Interviewer: Our target is the leucine-rich repeat-containing N-terminal plant-type domain-containing protein from Selaginella moellendorffii, possibly just one domain of it: MSRIDGYSLKDAQALVAFRATVWYDPLNIFASWHVTGVVGEHACNFKGVECDRNLYRIKYVDISGCQLRGIVPAVLGNITLAWGFNLSNNEFMGPIPRGFGRMPNLKYLDLSNNLLTGKEHLQHADLTISWQEACLPMLVGCVT

The starting binder is a nanobody, numbered sequentially along its chain: EVQLVESGGGLVQAGGSLRLSCVASGIIISLSLMAWYRQPPGNERDWVATIYEDDSYYADSVKGRFTVSRDNAKNTLYLQMNSLEPEDTATYYCWDRVDDIWGQGTLVTVSS

This is the structural model for those sequences.
């Protein structure tokens, strides 16, 4: 508790905002995605969510293959320490949000096999973003 | 207290049109993701249409025939249903994602 700050709550609130744009969840993935807005709350017990052990900050979200219908909101970009998102193999619709491009630690983003719109190859291809260090850059359409 | 009240259901011939209304109280519908679902007789509840901000989304079975819209001044969600088919027979429900609240439903019967 003493190591939990307002950023862990802001991370959780971003995921709650994501839940609010999902209208079909047949496997009840989002049942655990609740906070009341009290400082010190975190998302580390949310299904599909993995946190930093010391900071209770979200590092990775995997809700792939869950038959979800919804949109992927730009607010996910507020999860500033996130290393990765696997949202693949769902029925997410709407545009790929710009928020992911602003995330400094994001190294893995899989939006493949959804119903997303935007640039054509982003709708039809696996997307893996590798950023920094020993990883080769991987974007939808790859940096060339 | 959030309440959703559907109306406008009834009996209509195949090929006809019908407009459903969902009057909301206790929320501002323009700030919420709102959806229509339907439950055919003896079947599970199926998604029909969603409206969020300036965008709308439709199930494949109704795309091109149904239009979801809202009137923010009346805090009312609408579903315009055109080219109705007997398979569209169902109880139609509106749904507020934010509060996870359903209306009571309105029955639509499409005769062949």
């Amino acid at each position: 508790m003493s190591r939990i700050d307002g950023y862990s709550l802001k991370d959780a609130q971003a995921l709650v905002a994501f839940r609010a744009t999902v209208w079909y969840d047949p496997l009840n993935i989002f049942a655990s995605w609740h906070v009341t807005g009290v400082v010190g709350e975190h998302a580390c017990n949310f299904k599909g969510v993995e946190c930093d052990r010391n900071l209770y900050r979200i590092k990775y979200v995997d809700i792939s293959g869950c038959q979800l219908r919804g949109i992927v909101p730009a607010v996910l970009g507020n999860i500033t320490l996130a290393w990765g998102f696997n949202l693949s193999n769902n029925e997410f619709m709407g545009p790929i949000p710009r928020g992911f491009g602003r995330m400094p630690n994001l190294k893995y983003l899989d939006l493949s096999n959804n119903l997303l719109t935007g640039k054509e190859h982003l709708q039809h291809a696996d997307l893996t973003i590798s950023w920094q260090e020993a990883c080769l850059p991987m974007l939808v359409g790859c940096v060339t | 207290e959030v309440q959703l009240v559907e109306s406008g259901g009834g009996l209509v011939q195949a090929g006809g049109s019908l407009r459903l209304s969902c009057v909301a109280s206790g929320i501002i519908i323009s700030l919420s993701l709102m959806a229509w679902y339907r439950q055919p007789p003896g079947n599970e509840r199926d998604w029909v249409a969603t409206i969020y901000e300036d965008d709308s989304y439709y199930a494949d079975s109704v795309k091109g025939r149904f239009t979801v819209s809202r009137d923010n001044a009346k805090n009312t969600l609408y579903l315009q249903m055109n080219s109705l088919e007997p398979e569209d027979t169902a109880t139609y429900y509106c749904w507020d994602r934010v509060d996870d609240i359903w209306g009571q439903g309105t029955l639509v019967t499409v005769s062949s």

How does it sit?

Designer: It gathers around the target's loop residue Trp23, packing against it with Leu33 from CDR1, framework Trp47, Thr50 and Tyr57 from CDR2, and Trp95 from CDR3. The binder's Tyr37 hydrogen-bonds to that tryptophan's backbone, and its Arg97 to the backbone of the target's Arg19 and Val22. Nearby, the binder also covers the target's Ala20, Thr21, Ile71 and Met93. All structures and outcomes here are computed, and only experiments could confirm them.

Interviewer: What happens in the first trial, with Y52L in CDR2?

Designer: It ranks worse than the start. The binder's Tyr52 rests against the target's Thr21 and Ile71, whereas leucine only grazes them. Leucine is hydrophobic too, but probably lacks the ring's reach and breadth. Tyr52 stays.

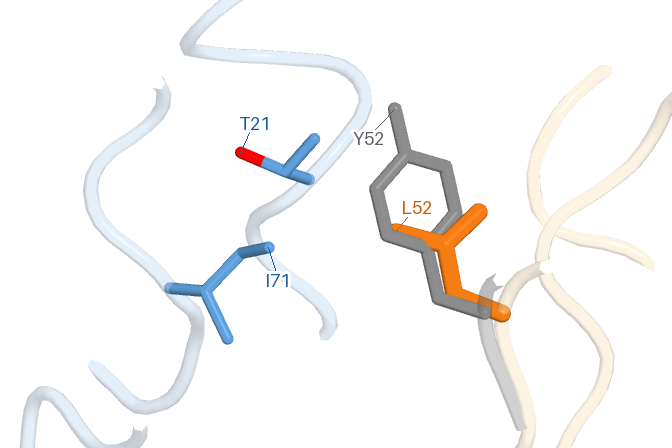
Y52L is shown beside Thr21 and Ile71, with the old side chain gray, the new one orange and the target's residues blue. These views use one predicted model apiece and draw its polar contacts as dashes; the description keeps to bonds found in a majority of the models.

Interviewer: And S56T, in the same loop?

Designer: The ranking is about the same. Neither serine nor threonine makes lasting contact with the target, so the added methyl group has little to act on. The mutation is not carried forward.

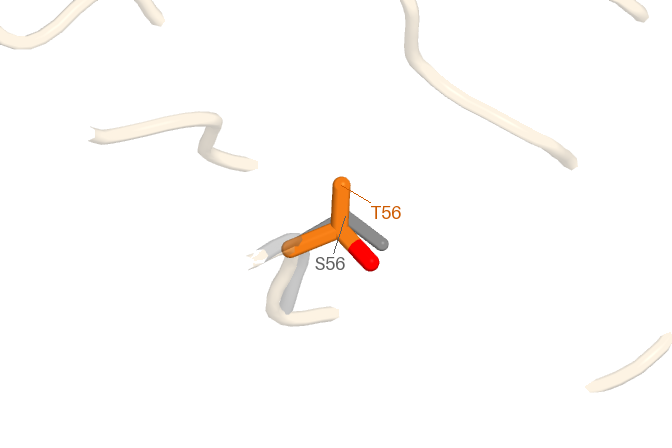
S56T is shown with no target residue close enough to draw.

Interviewer: How do L33D and Y57S fare together?

Designer: They rank far worse. In the running best, Leu33 lies against the target's Thr21 and Trp23, and Tyr57 spans its Trp23, Ile71 and Met93. The variant has no reliable predicted pose. Putting a charge beside a hydrophobic patch and removing an aromatic ring could each be costly, but this trial cannot separate them.

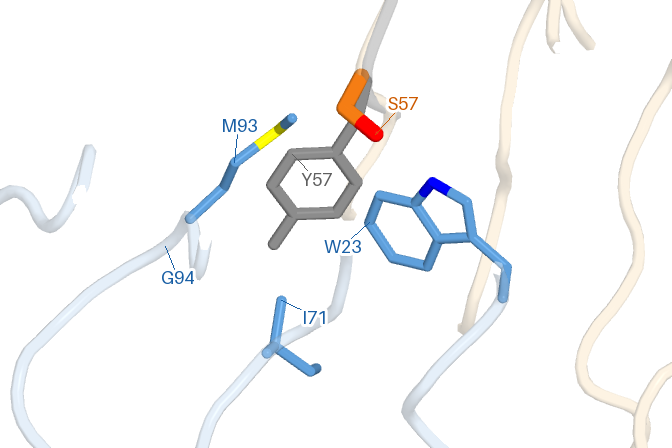
Y57S is overlaid on the earlier pose, near the target's Trp23, Ile71, Met93 and Gly94.

Interviewer: What about V98L in CDR3?

Designer: It ranks roughly level with the running best. The binder's Val98 has no persistent contact with the target, and the longer leucine finds none either. Valine remains.

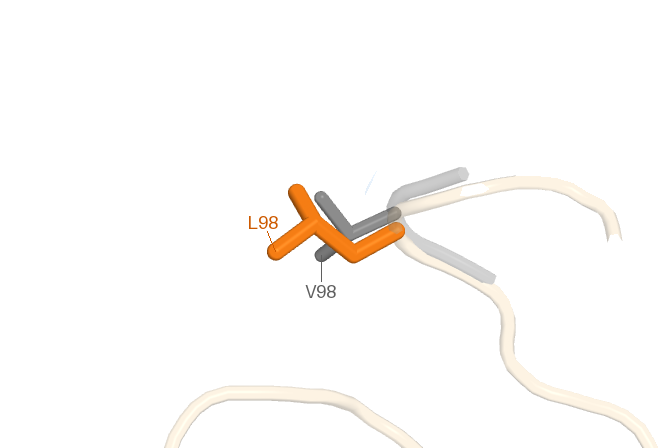
V98L is shown without any target residue in drawing range.

Interviewer: Next come Y52R and R97G.

Designer: That pair ranks far worse, and the model cannot place the binder with confidence. Y52R puts a flexible, charged side chain where a ring meets the target's Thr21 and Ile71. R97G removes the side chain that lies on the target's Ala20 and reaches the backbone of Arg19 and Val22. Either loss could matter.

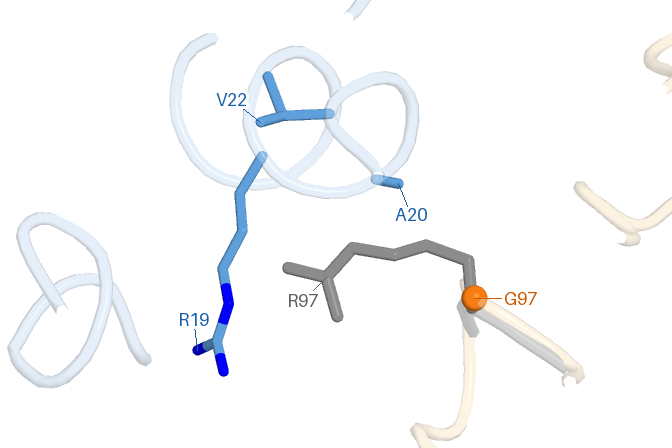
R97G is overlaid on the earlier pose, beside the target's Arg19, Ala20 and Val22.

Interviewer: What does T50L do in CDR2?

Designer: It ranks far worse. The binder's Thr50 sits directly against the target's Trp23, and with leucine no dependable pose emerges. Leucine is longer and branches farther from the backbone, so I suspect it crowds the tryptophan.

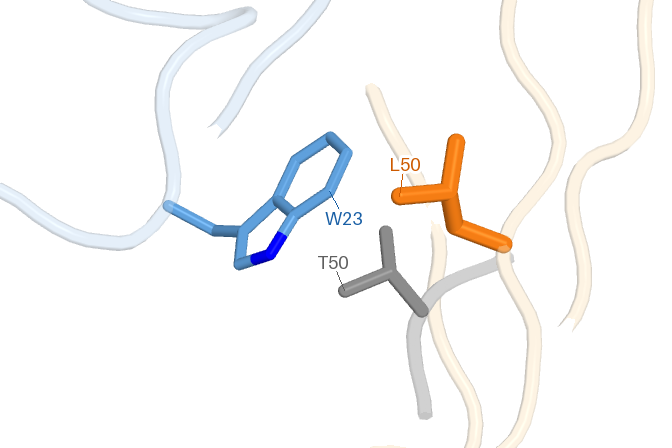
T50L is shown next to the target's Trp23.

Interviewer: And Y57R with W95F?

Designer: Together they rank far worse, leaving the placement uncertain. The binder's Tyr57 and Trp95 both touch the target's Trp23. Arginine brings a charge to a largely nonpolar surface, while phenylalanine offers a smaller ring than tryptophan. Both plausibly disturb the packing, in unknown shares.

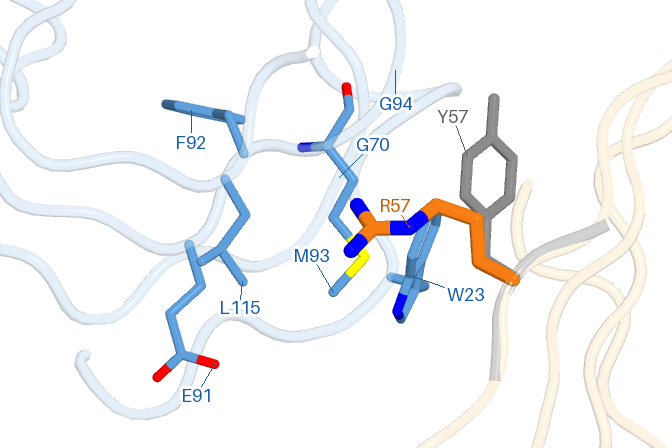
Y57R is overlaid on the earlier pose, among target residues including Trp23, Met93 and Gly94.

Interviewer: How about L33Y with Y57I?

Designer: This variant ranks far worse and lacks a trustworthy pose. The binder's position 33 gains bulk beside the target's Thr21 and Trp23, while position 57 loses its broad ring over Trp23, Ile71 and Met93. Both remain capable of hydrophobic packing, which suggests that shape matters. The starting design is still the running best.

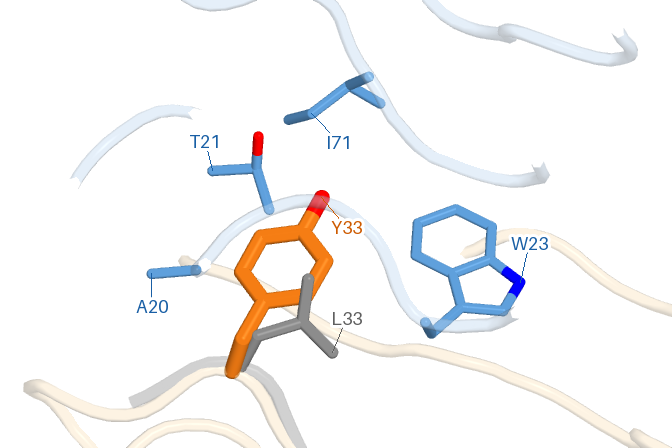
L33Y is overlaid on the earlier pose, near the target's Ala20, Thr21, Trp23 and Ile71.

Interviewer: What comes of T50V?

Designer: It ranks better and becomes the running best. Valine meets the target's Trp23 just as threonine does, with nearly the same shape but a methyl in place of the hydroxyl. That probably suits the tryptophan's ring without demanding more room. Elsewhere, the binder's Trp47 gains contact with the target's Arg69, and its Tyr57 with Gly94, consistent with slightly closer seating.

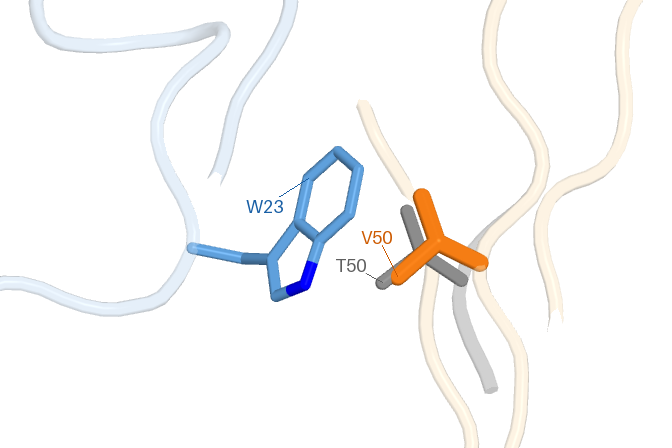
T50V is shown alongside the target's Trp23.

Interviewer: Now S32H in CDR1 and D55G in CDR2, on top of Val50?

Designer: The pair ranks better, so both join the running best. Neither position holds a steady contact with the target, before or after, and the binder's Arg97 actually loses some packing against the target's Arg19. The contacts don't explain the gain. Loop shape or charge might contribute, but neither mutation can take the credit alone.

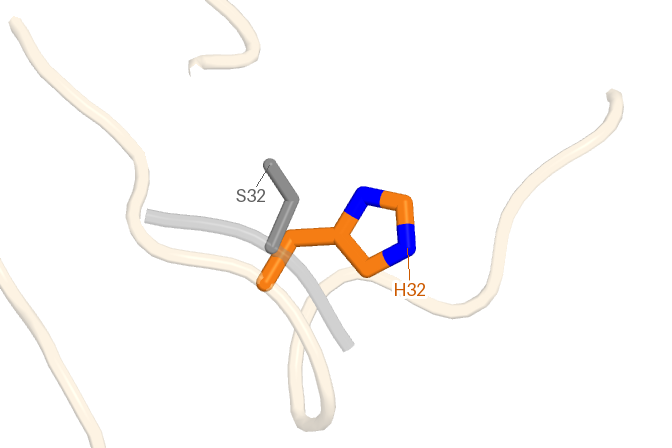
S32H is shown with no target residue near enough to include.

Interviewer: What is the effect of V50A?

Designer: It ranks far worse than the running best. Alanine still touches the target's Trp23, but the binder's Trp47 loses its contact with the target's Arg69. Removing two methyl groups likely leaves the space beside Trp23 underfilled. Val50 stays.

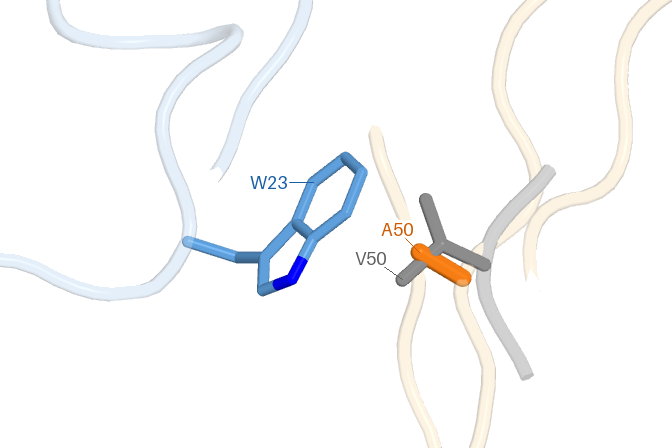
V50A is shown against the target's Trp23.

Interviewer: And V50T with E53Q, both in CDR2?

Designer: That combination ranks far worse. Threonine keeps the contact with the target's Trp23, and the binder's position 53 has no lasting contact as either glutamate or glutamine. Undoing the helpful T50V probably explains part of the drop, though losing the negative charge may contribute too.

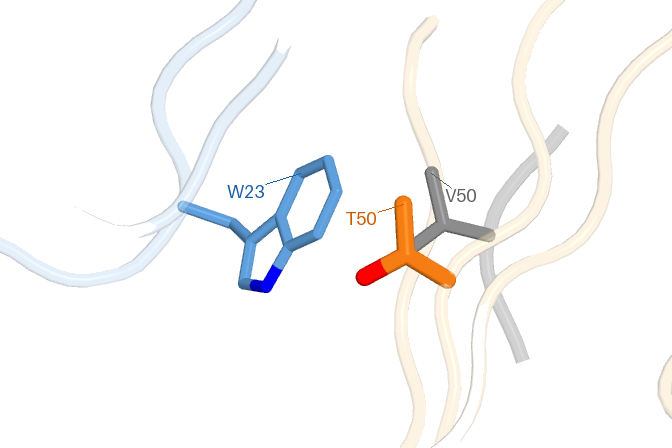
V50T is shown beside the target's Trp23.

Interviewer: What about R97F?

Designer: The design ranks far worse, with no well-defined pose. The binder's Arg97 lies close to the target's Arg19, a like charge, so removing that repulsion might look attractive. But phenylalanine's side chain cannot hydrogen-bond to the backbone of the target's Arg19 and Val22. Those bonds appear to outweigh any repulsion, and a rigid ring may also fit poorly.

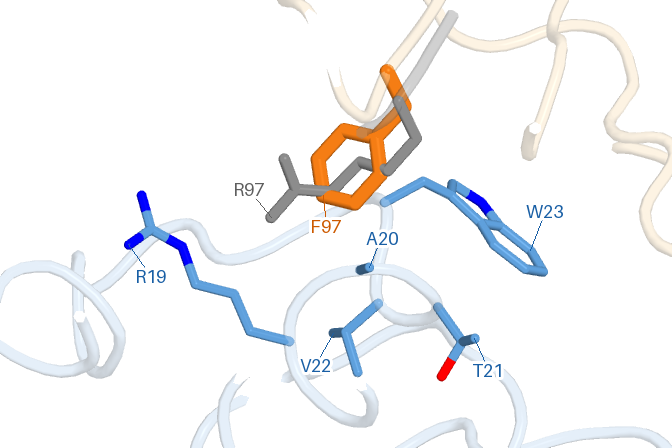
R97F is shown beside the target's stretch from Arg19 to Trp23.

Interviewer: How does V50W do with R97K?

Designer: It ranks far worse, and the binder again has no clear placement. Tryptophan is much bulkier than the valine adjoining the target's Trp23. Lysine keeps the charge at binder position 97 but lacks arginine's flat group of hydrogen-bond donors. With both changed, we cannot tell whether lysine alone would be tolerated.

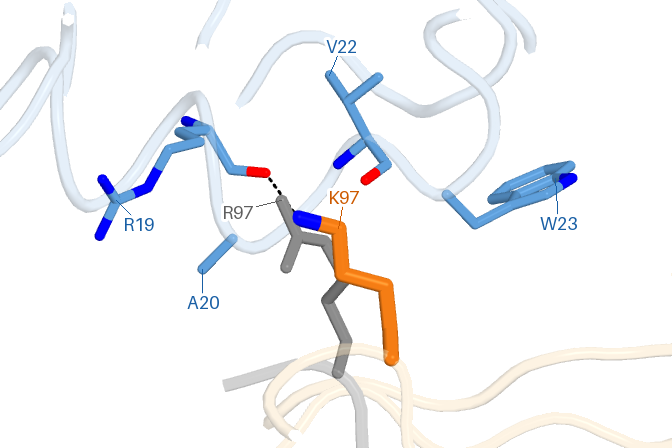
R97K is shown near the target's Arg19, Ala20, Val22 and Trp23.

Interviewer: And V50I with Y57N?

Designer: These rank far worse, without a convincing pose. Isoleucine adds a carbon next to the target's Trp23. Asparagine is small and polar, and unlikely to replace the binder's Tyr57 across the target's Trp23, Ile71, Met93 and Gly94. This trial alone cannot divide the effect between them.

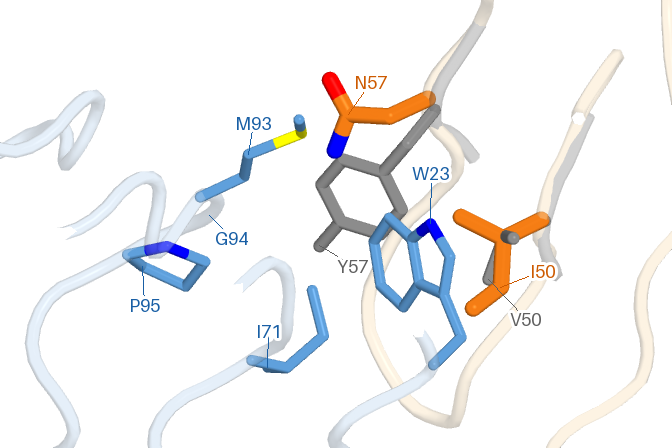
Y57N and V50I are overlaid on the earlier pose, near the target's Trp23, Ile71, Met93, Gly94 and Pro95.

Interviewer: What does L33S do?

Designer: On its own it ranks far worse, and the pose becomes unreliable. The binder's Leu33 supplies a nonpolar surface for the target's Thr21 and Trp23. Serine is shorter and polar, so it probably leaves that side of the tryptophan poorly covered.

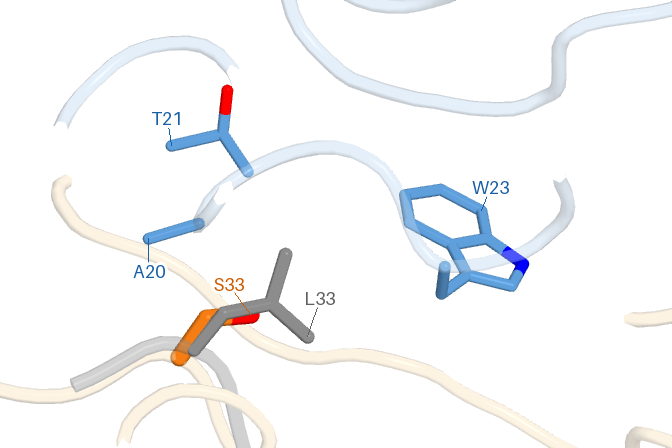
L33S is overlaid on the earlier pose, beside the target's Ala20, Thr21 and Trp23.

Interviewer: And V50I by itself?

Designer: It ranks worse. Isoleucine still contacts the target's Trp23, but the binder's Tyr57 loses its own contact with that residue, and Trp47 loses the target's Arg69. The extra carbon seems to nudge the surfaces apart. The drop is smaller than with Y57N included, which suggests that losing Tyr57 adds its own cost.

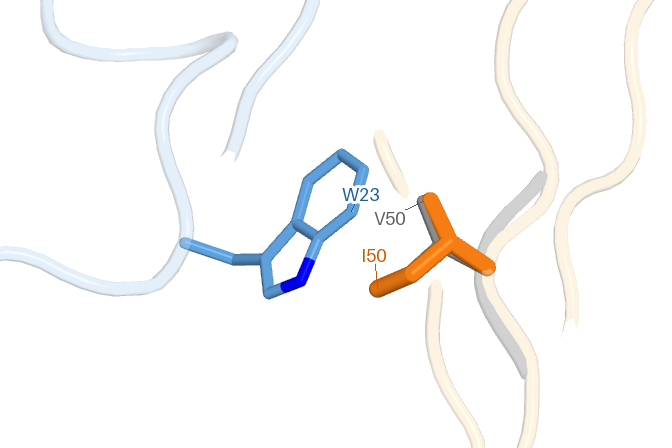
V50I is shown next to the target's Trp23.

Interviewer: What happens with L33I and Y52L?

Designer: They rank far worse, and no pose can be trusted. Both binder positions border the target's Thr21, with Leu33 also meeting Trp23 and Tyr52 meeting Ile71. Y52L alone is already unfavorable in the starting design. Moving the branch point at position 33 may compound that, although L33I is never tested alone.

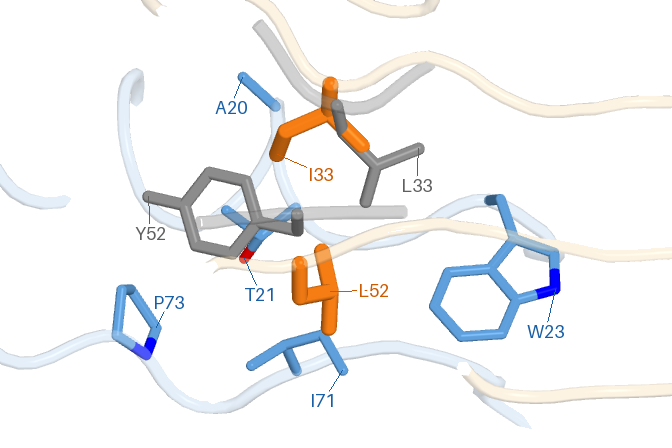
L33I and Y52L are overlaid on the earlier pose, near the target's Ala20, Thr21, Trp23, Ile71 and Pro73.

Interviewer: Which design is best overall?

Designer: The one carrying S32H, T50V and D55G. It ranks far better than the start, and its interface is predicted with confidence. Its sequence is: EVQLVESGGGLVQAGGSLRLSCVASGIIISLHLMAWYRQPPGNERDWVAVIYEDGSYYADSVKGRFTVSRDNAKNTLYLQMNSLEPEDTATYYCWDRVDDIWGQGTLVTVSS

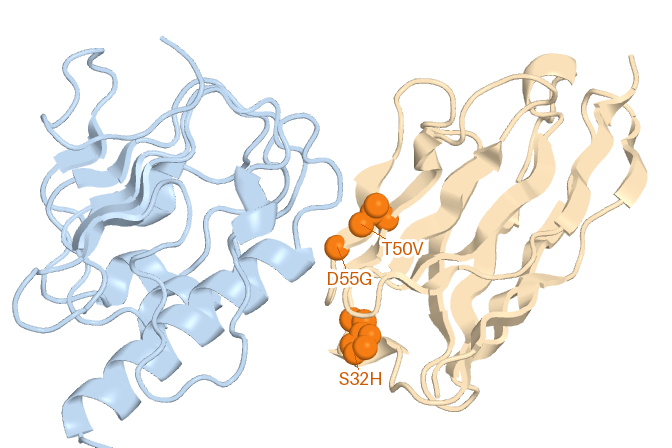
The final complex is shown with the target pale blue, the binder pale orange and the side chains that differ from the start as orange spheres.

Interviewer: So what does this target want from a binder?

Designer: The predictions favor a close, mostly hydrophobic enclosure for the target's Trp23. Binder position 50 does best with valine, compact and nonpolar: alanine appears too small, threonine too polar, and isoleucine and leucine too large. Around it, they favor keeping Leu33, the ring of Tyr52 over the target's Thr21 and Ile71, and the ring of Tyr57 across Trp23, Ile71, Met93 and Gly94.

The binder's Trp47 and Trp95 complete the enclosure, while Tyr37 and Arg97 hydrogen-bond to the target's backbone. Arg97 is preferred despite the nearby like charge. Trp47 and Tyr37 are never varied, and Trp95 only in a pair, so the case for them rests mainly on their contacts. His32 and Gly55 help as a pair for unclear reasons, and conservative mutations at positions 56 and 98 make little difference.

On these predictions, avoid small polar or charged side chains in the hydrophobic patch, extra bulk beside the target's Trp23, and mutations that give up the aromatic rings or the backbone hydrogen bonds.